The target is the group 1 truncated hemoglobin from Xanthomonas.

Target sequence: MNRWLRGCLMCMLCLLGACATTRTQPTLYDELGGQAGIEALVETMLSRIADDQRIVDKFARVNIVMLNARLVQKFCHVADGPCPDTAKSMQQAHQHLAIREGDFNALVEDLNWAMDQQKIPRRTQNRLLARLAAMHGEIVNH

Starting minibinder sequence: QLKMNMRPLRLFLKMFIRRVIREAKKAGITDKEEIKKEAFKQARRYYPNADKESNEEAEKMFEELFEELFEESQQ

Structure prediction before any mutation:
């Protein structure tokens, strides 16, 4: 019963928000800013990749408009948004890119940069990266 | 339709064209048409499978961006 020692009576009903612990916890999709936020994130990431000499040539002969659409859809799905899983499409695209471990690190750095530009909180960034890392293990390895 | 957002392509082309112009200057290449030809050849790598209308829109976008960015680089 140490909780009463805090003396947070003025908002205790809201703070007792047992309702809040049982109610809506925002999805990762919501925390990324929904569809519009994910679209901005992917656009910012692709813009950064375009200026990244380490990896830009890996995107030679890739349709950037289609890649943008597929990344938006994939991030939406991974973030528990209202999007179907397109894992087959992403796996097929990977087979032609010959992604190396160094290339993956550069992609992560560019994504991190884009998330910073969108003012996405670090906790939210780490949640997205964790889910993408699980998916990456299926694609790269291997 | 939902996949026809051309804004990412515009940003990608803009940054790519600036890089091609910058590298041409470093290499001592000053001919505008030669630079434009190289930029266009490389840009097509990123949309060679788009449908006819998207390709025409992308080519118009490239022309507008190249003229703008080349002029900027001469300032």
């Amino acid at each position: 019963m140490n909780r009463w020692l805090r003396g947070c009576l003025m908002c205790m009903l809201c703070l007792l928000g047992a309702c809040a612990t049982t109610r809506t916890q925002p999805t990762l999709y919501d925390e990324l800013g929904g569809q519009a936020g994910i679209e901005a994130l992917v656009e910012t990431m692709l813009s950064r990749i375009a200026d990244d000499q380490r990896i830009v040539d890996k995107f030679a002969r890739v349709n950037i408009v289609m890649l943008n659409a597929r990344l938006v859809q994939k991030f939406c799905h991974v973030a528990d948004g209202p999007c179907p899983d397109t894992a087959k499409s992403m796996q097929q695209a990977h087979q032609h890119l010959a992604i190396r471990e160094g290339d993956f690190n550069a992609l992560v750095e560019d994504l991190n940069w884009a998330m910073d530009q969108q003012k996405i909180p670090r906790r939210t960034q780490n949640r997205l990266l964790a889910r993408l890392a699980a998916m990456h293990g299926e694609i790269v390895n291997h | 339709q939902l996949k026809m957002n051309m804004r990412p392509l515009r940003l990608f082309l803009k940054m790519f064209i600036r890089r091609v112009i910058r590298e041409a200057k470093k290499a001592g290449i000053t001919d505008k048409e030669e630079i434009k030809k190289e930029a266009f050849k490389q840009a097509r790598r990123y949309y060679p499978n788009a449908d006819k209308e998207s390709n025409e829109e992308a080519e118009k976008m490239f022309e507008e961006l190249f003229e703008e960015l080349f002029e900027e680089s001469q300032q």

All structures and outcomes here come from computation, and no affinity has been measured.

What does F12Y do in the binder's first helix?

Result: It is predicted to diminish binding. F12 lies against the target's L46, A50 and I64, whereas the tyrosine candidate cannot be placed reliably. A hydroxyl may be costly to bury on this nonpolar patch.

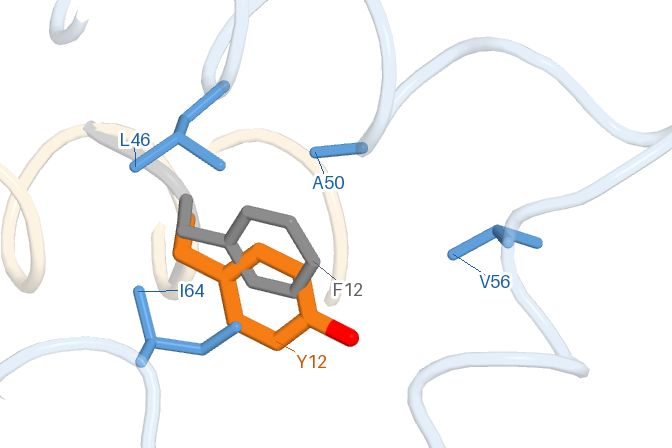
F12Y is overlaid on the parent's pose near target L46, A50, V56 and I64, with the old side chain gray, the new one orange and target residues blue. Only one of the repeated predictions is pictured each time, with dashes for its possible hydrogen bonds; the text goes by what most predictions agree on, which may be fewer bonds.

How does F12N fare at the same position?

Result: Predicted binding diminishes, and the pose is again uncertain. Small, polar asparagine probably cannot cover the greasy surface that the ring occupies.

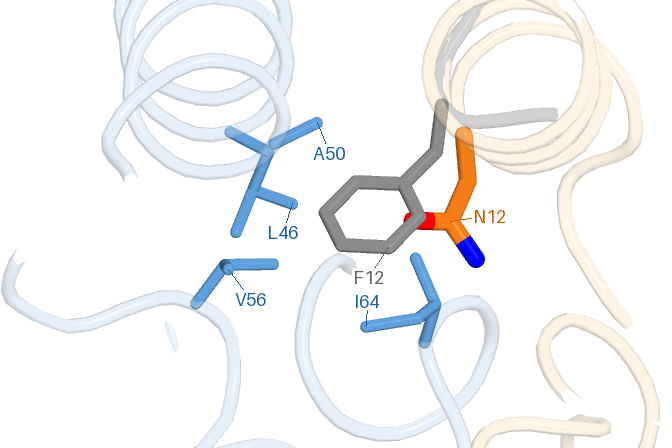
F12N is overlaid on the parent's pose near target L46, A50, V56 and I64.

What happens with M6L/R7E/M15L, all in the first helix?

Result: The combination is predicted to diminish binding. In the parent, M6 grazes target V65, R7 forms a salt bridge with target E43, and M15 rests on target A50 and D51. The candidate has no dependable pose. Putting a negative charge opposite E43 is a plausible cause, though that change is not tested alone.

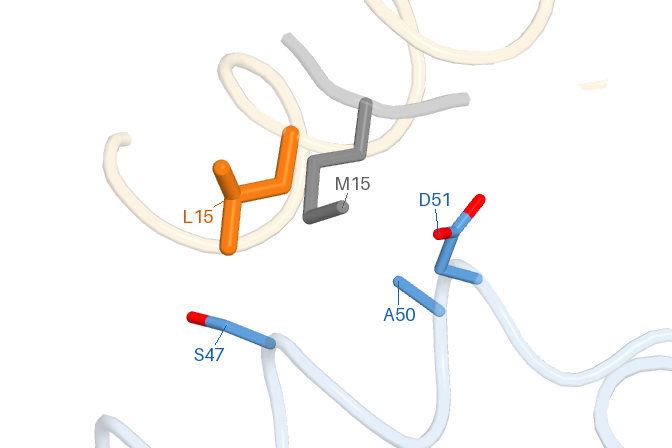
M15L is shown with target S47, A50 and D51.

And M6L by itself?

Result: Predicted binding is essentially unchanged. Leucine sits more fully against target V65 than methionine does, to no evident benefit. This points to R7E, M15L or the combination as the previous candidate's problem. The starting design remains the parent.

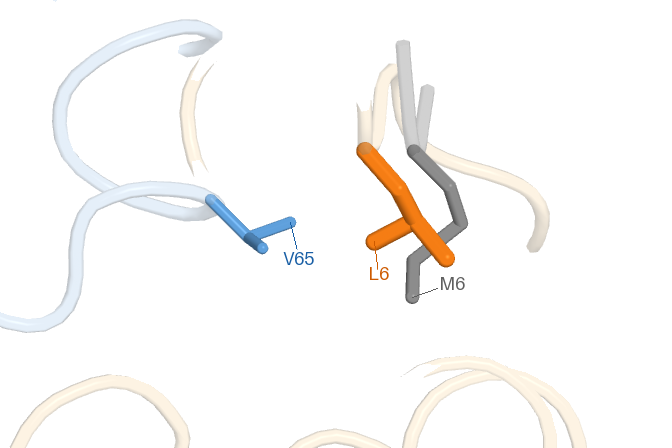
M6L is shown with target V65.

What does P48K do in the loop after the second helix?

Result: This change is predicted to boost binding and is carried forward. Proline has no lasting contact with the target, while K48 hydrogen-bonds through its backbone to target N63. Replacing proline frees a backbone NH and loosens the loop, which may matter more than the charge. Elsewhere, binder P8 trades target N68 for E43, and binder F12 takes over from Y46 in contacting target F59.

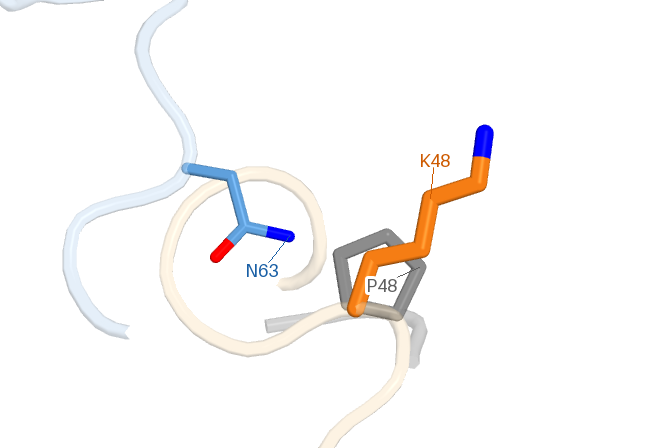
P48K is shown beside target N63, with the old binder overlaid on the new pose.

Does E63D, in the binder's third helix, matter?

Result: It leaves predicted binding about the same and is not kept. Neither side chain engages the target steadily, and the charge is preserved.

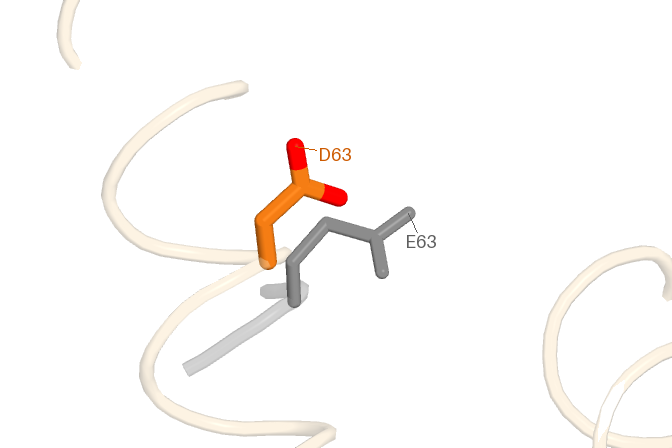
E63D is shown, with no target residue near enough to draw.

What about L9M, in the first helix?

Result: A boost in binding is predicted, making this candidate the parent. L9 has no consistent contact in the preceding design, but M9 reaches target I64, perhaps because its unbranched chain bends more easily. Binder L2, M4 and L11 also gain contacts with target V65, N68 and A50, respectively.

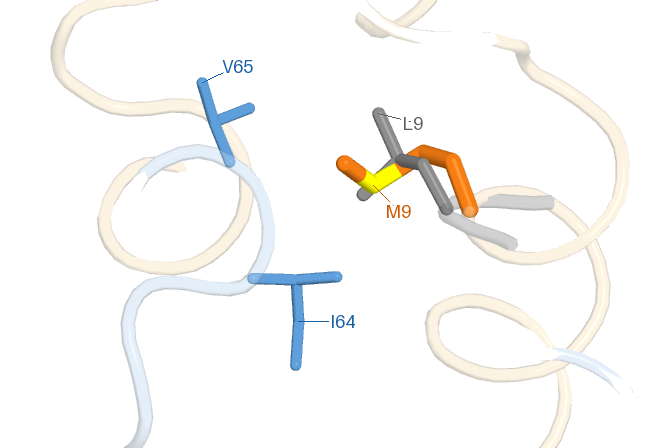
L9M is shown with target I64 and V65.

How does its neighbor respond to P8Y?

Result: Predicted binding diminishes sharply. Tyrosine keeps proline's contacts with target E43 and L46 and adds S47, I64 and N68. However, binder L2 loses target A69, and binder M4 loses target N68. The bulky ring may displace the binder's N-terminal stretch, so touching more of the target need not help.

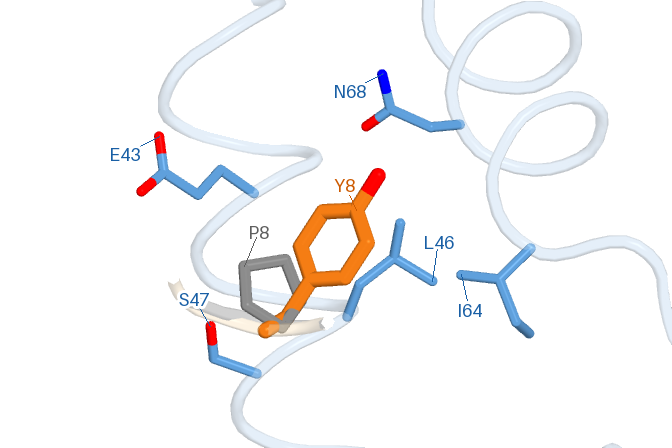
P8Y is shown with target E43, L46, S47, I64 and N68.

What comes of M9A/F12Y/A50E, spanning the binder's first helix and the loop after its second?

Result: Together they are predicted to diminish binding greatly, and no reliable pose emerges. In the parent, M9 meets target I64, F12 covers target L46, I49, A50, V56, F59 and I64, and binder A50 touches target V65. Each change removes nonpolar surface or introduces a polar group. F12Y is already unfavorable alone, but the shares cannot be separated here.

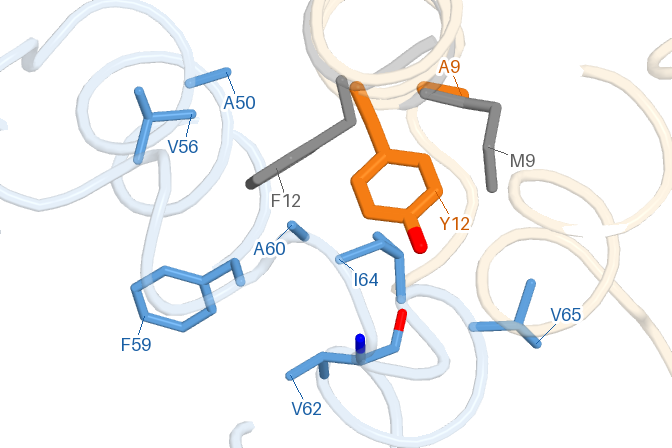
F12Y and M9A are overlaid on the parent's pose near target A50, V56, F59, A60, V62, I64 and V65.

How does F16Y/R45Y/K48N fare, changing the first helix, the second helix and the following loop?

Result: The set is predicted to diminish binding. F16 only brushes target A60, while Y16 hydrogen-bonds to the backbone of target V62. Y45 exchanges arginine's like-charge contact with target R61 for a backbone hydrogen bond to target N63. N48 keeps its backbone bond to N63 and bonds to it further, and binder R7 gains a hydrogen bond to target S47. These seemingly favorable contacts do not explain the decline.

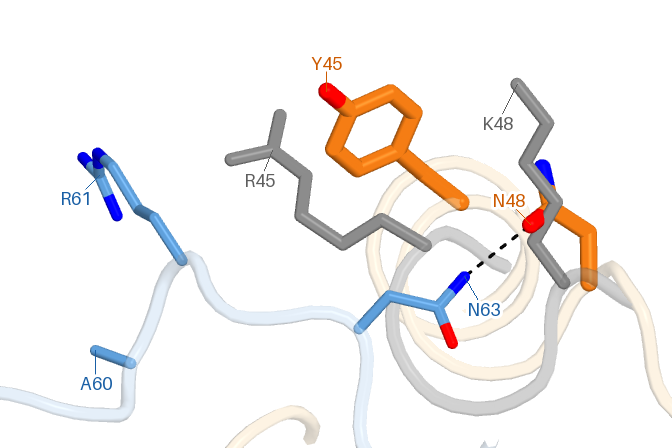
R45Y and K48N are shown with target A60, R61 and N63.

What does M4I do near the binder's N-terminus?

Result: Binding is predicted to diminish steeply. M4 lies along target V65 and N68, but with isoleucine the model cannot settle on a placement. Branching next to the backbone may fit this loop poorly.

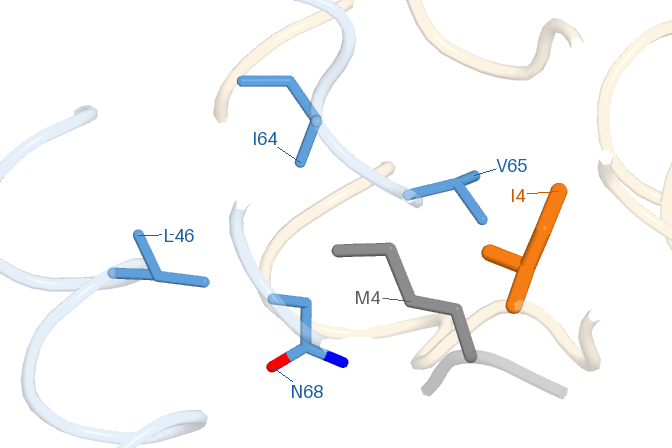
M4I is shown with target L46, I64, V65 and N68.

What follows from P8V/L11H/A27K, all in the first helix?

Result: They are predicted to boost binding, and all are kept. V8 retains proline's contacts with target E43 and L46. H11 stays against target S47 and swaps leucine's contact with target A50 for a hydrogen bond to D51. Position 27 stays clear of the target. Binder L2 gains target M66, while M4 loses target N68 and F12 loses target I49 and V56. Histidine plausibly suits this polar edge, but no change can be credited individually.

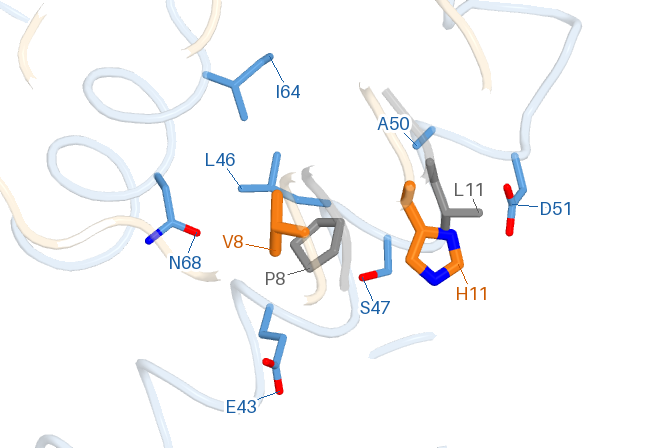
P8V and L11H are shown with target E43, L46, S47, A50, D51, I64 and N68.

How does M4I behave in this new parent?

Result: Predicted binding diminishes again, though less severely. Both residues touch target V65, so the contacts offer no explanation. Methionine's flexibility may be the advantage in both settings.

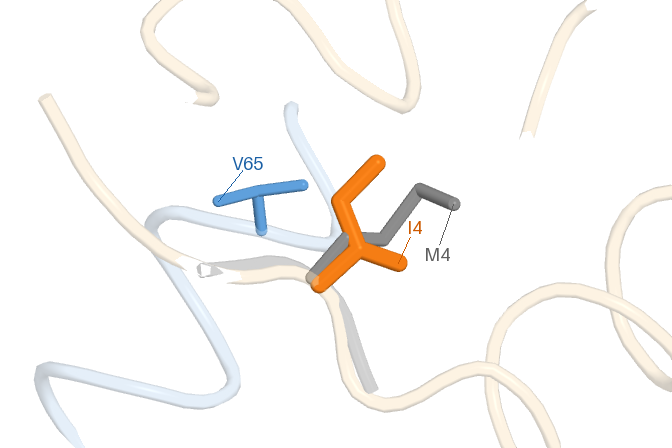
M4I is shown with target V65.

What about A50L, in the binder's loop after the second helix?

Result: This is predicted to diminish binding heavily. The alanine rests against target V65, and the leucine candidate lacks a trustworthy pose. Since leucine is also nonpolar, limited room is a likely reason.

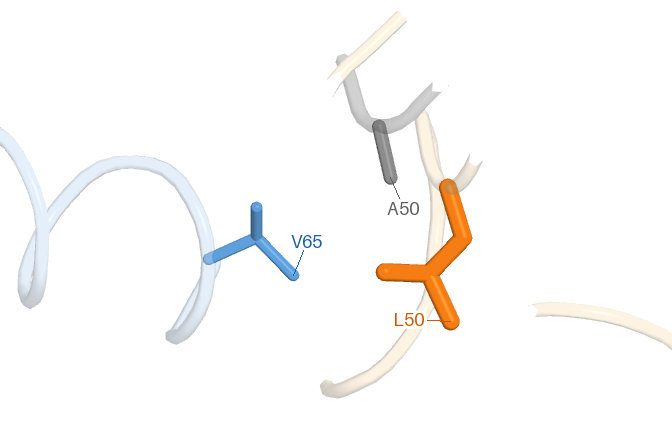
Binder A50L is shown with target V65.

What does M15A do in the first helix?

Result: It is predicted to boost binding greatly and joins the parent. Methionine and alanine both only skim target A50 and V56, so the contacts do not account for the gain. Alanine may stabilize the helix or let it settle more comfortably.

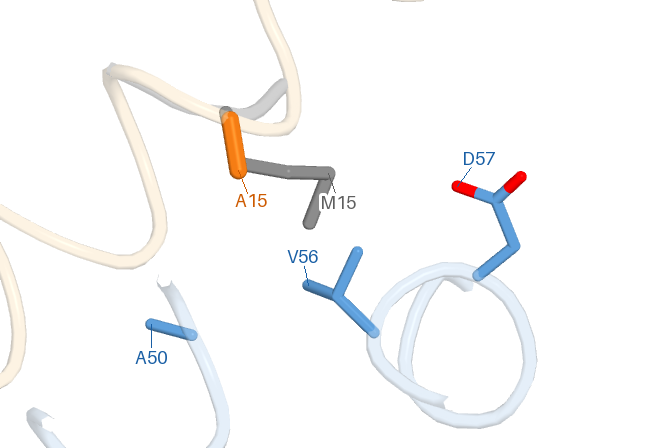
M15A is shown with target A50, V56 and D57.

How does N5E fare in the N-terminal loop?

Result: Predicted binding diminishes by a wide margin. N5 touches and hydrogen-bonds to target E43, whereas E5 lies by target V65 and N68, perhaps repelled by E43. Binder L2 loses target V65 and M66, and M4 moves from target V65 to E39. New contacts from binder A15 and F16 to target A50 and V56, respectively, do not compensate.

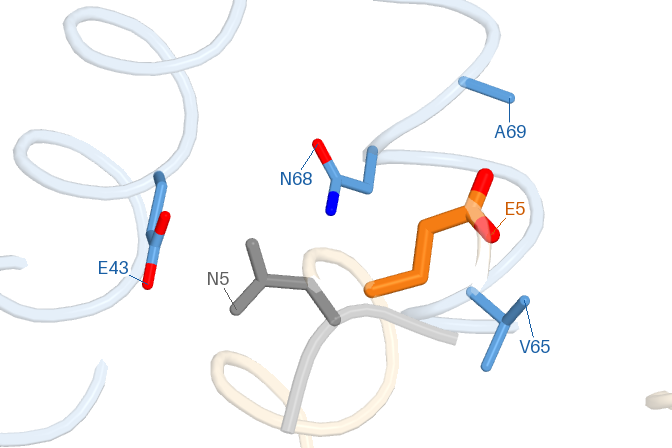
N5E is shown with target E43, V65, N68 and A69.

What happens with F12L?

Result: The change is predicted to diminish binding substantially. F12 spans target L46, A50, V56, F59 and I64, while the leucine candidate's pose is unresolved. Alongside the tyrosine and asparagine results, this suggests that the site needs a broad, wholly nonpolar ring.

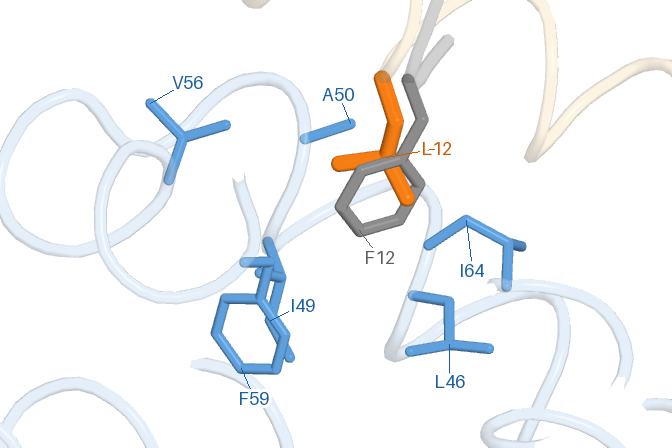
F12L is shown with target L46, I49, A50, V56, F59 and I64.

The best design overall carries P8V/L9M/L11H/M15A/A27K/P48K. It has a confidently modelled interface and is predicted to bind far better than the start.

Final sequence: QLKMNMRVMRHFLKAFIRRVIREAKKKGITDKEEIKKEAFKQARRYYKNADKESNEEAEKMFEELFEELFEESQQ

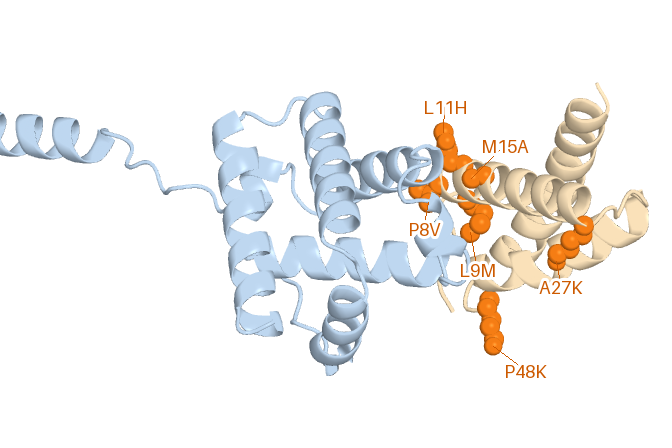
The final complex shows the target in pale blue and the binder in pale orange, with side chains that differ from the start as orange spheres.

The predictions favor a nonpolar center, with binder F12 covering target L46, A50, V56, F59 and I64, flanked by a compact residue at 8 and methionine at 9. Target V65 is best met by binder L2, a flexible M4 and a small A50. Binder Y46 pairs its backbone with target I64 and V65. Alanine is favored over methionine at binder position 15, and lysine over proline at 48, although the bond to target N63 is not evident in the final model.

Around that center, the favored design answers the target's acids with hydrogen-bond donors and positive charges: binder N5 and R7 for E43, H11 for D51, and R19 for D57. The predictions argue against acidic residues facing target E43, and against bulk at binder positions 8 and 50, isoleucine at 4, and polar or smaller replacements for F12.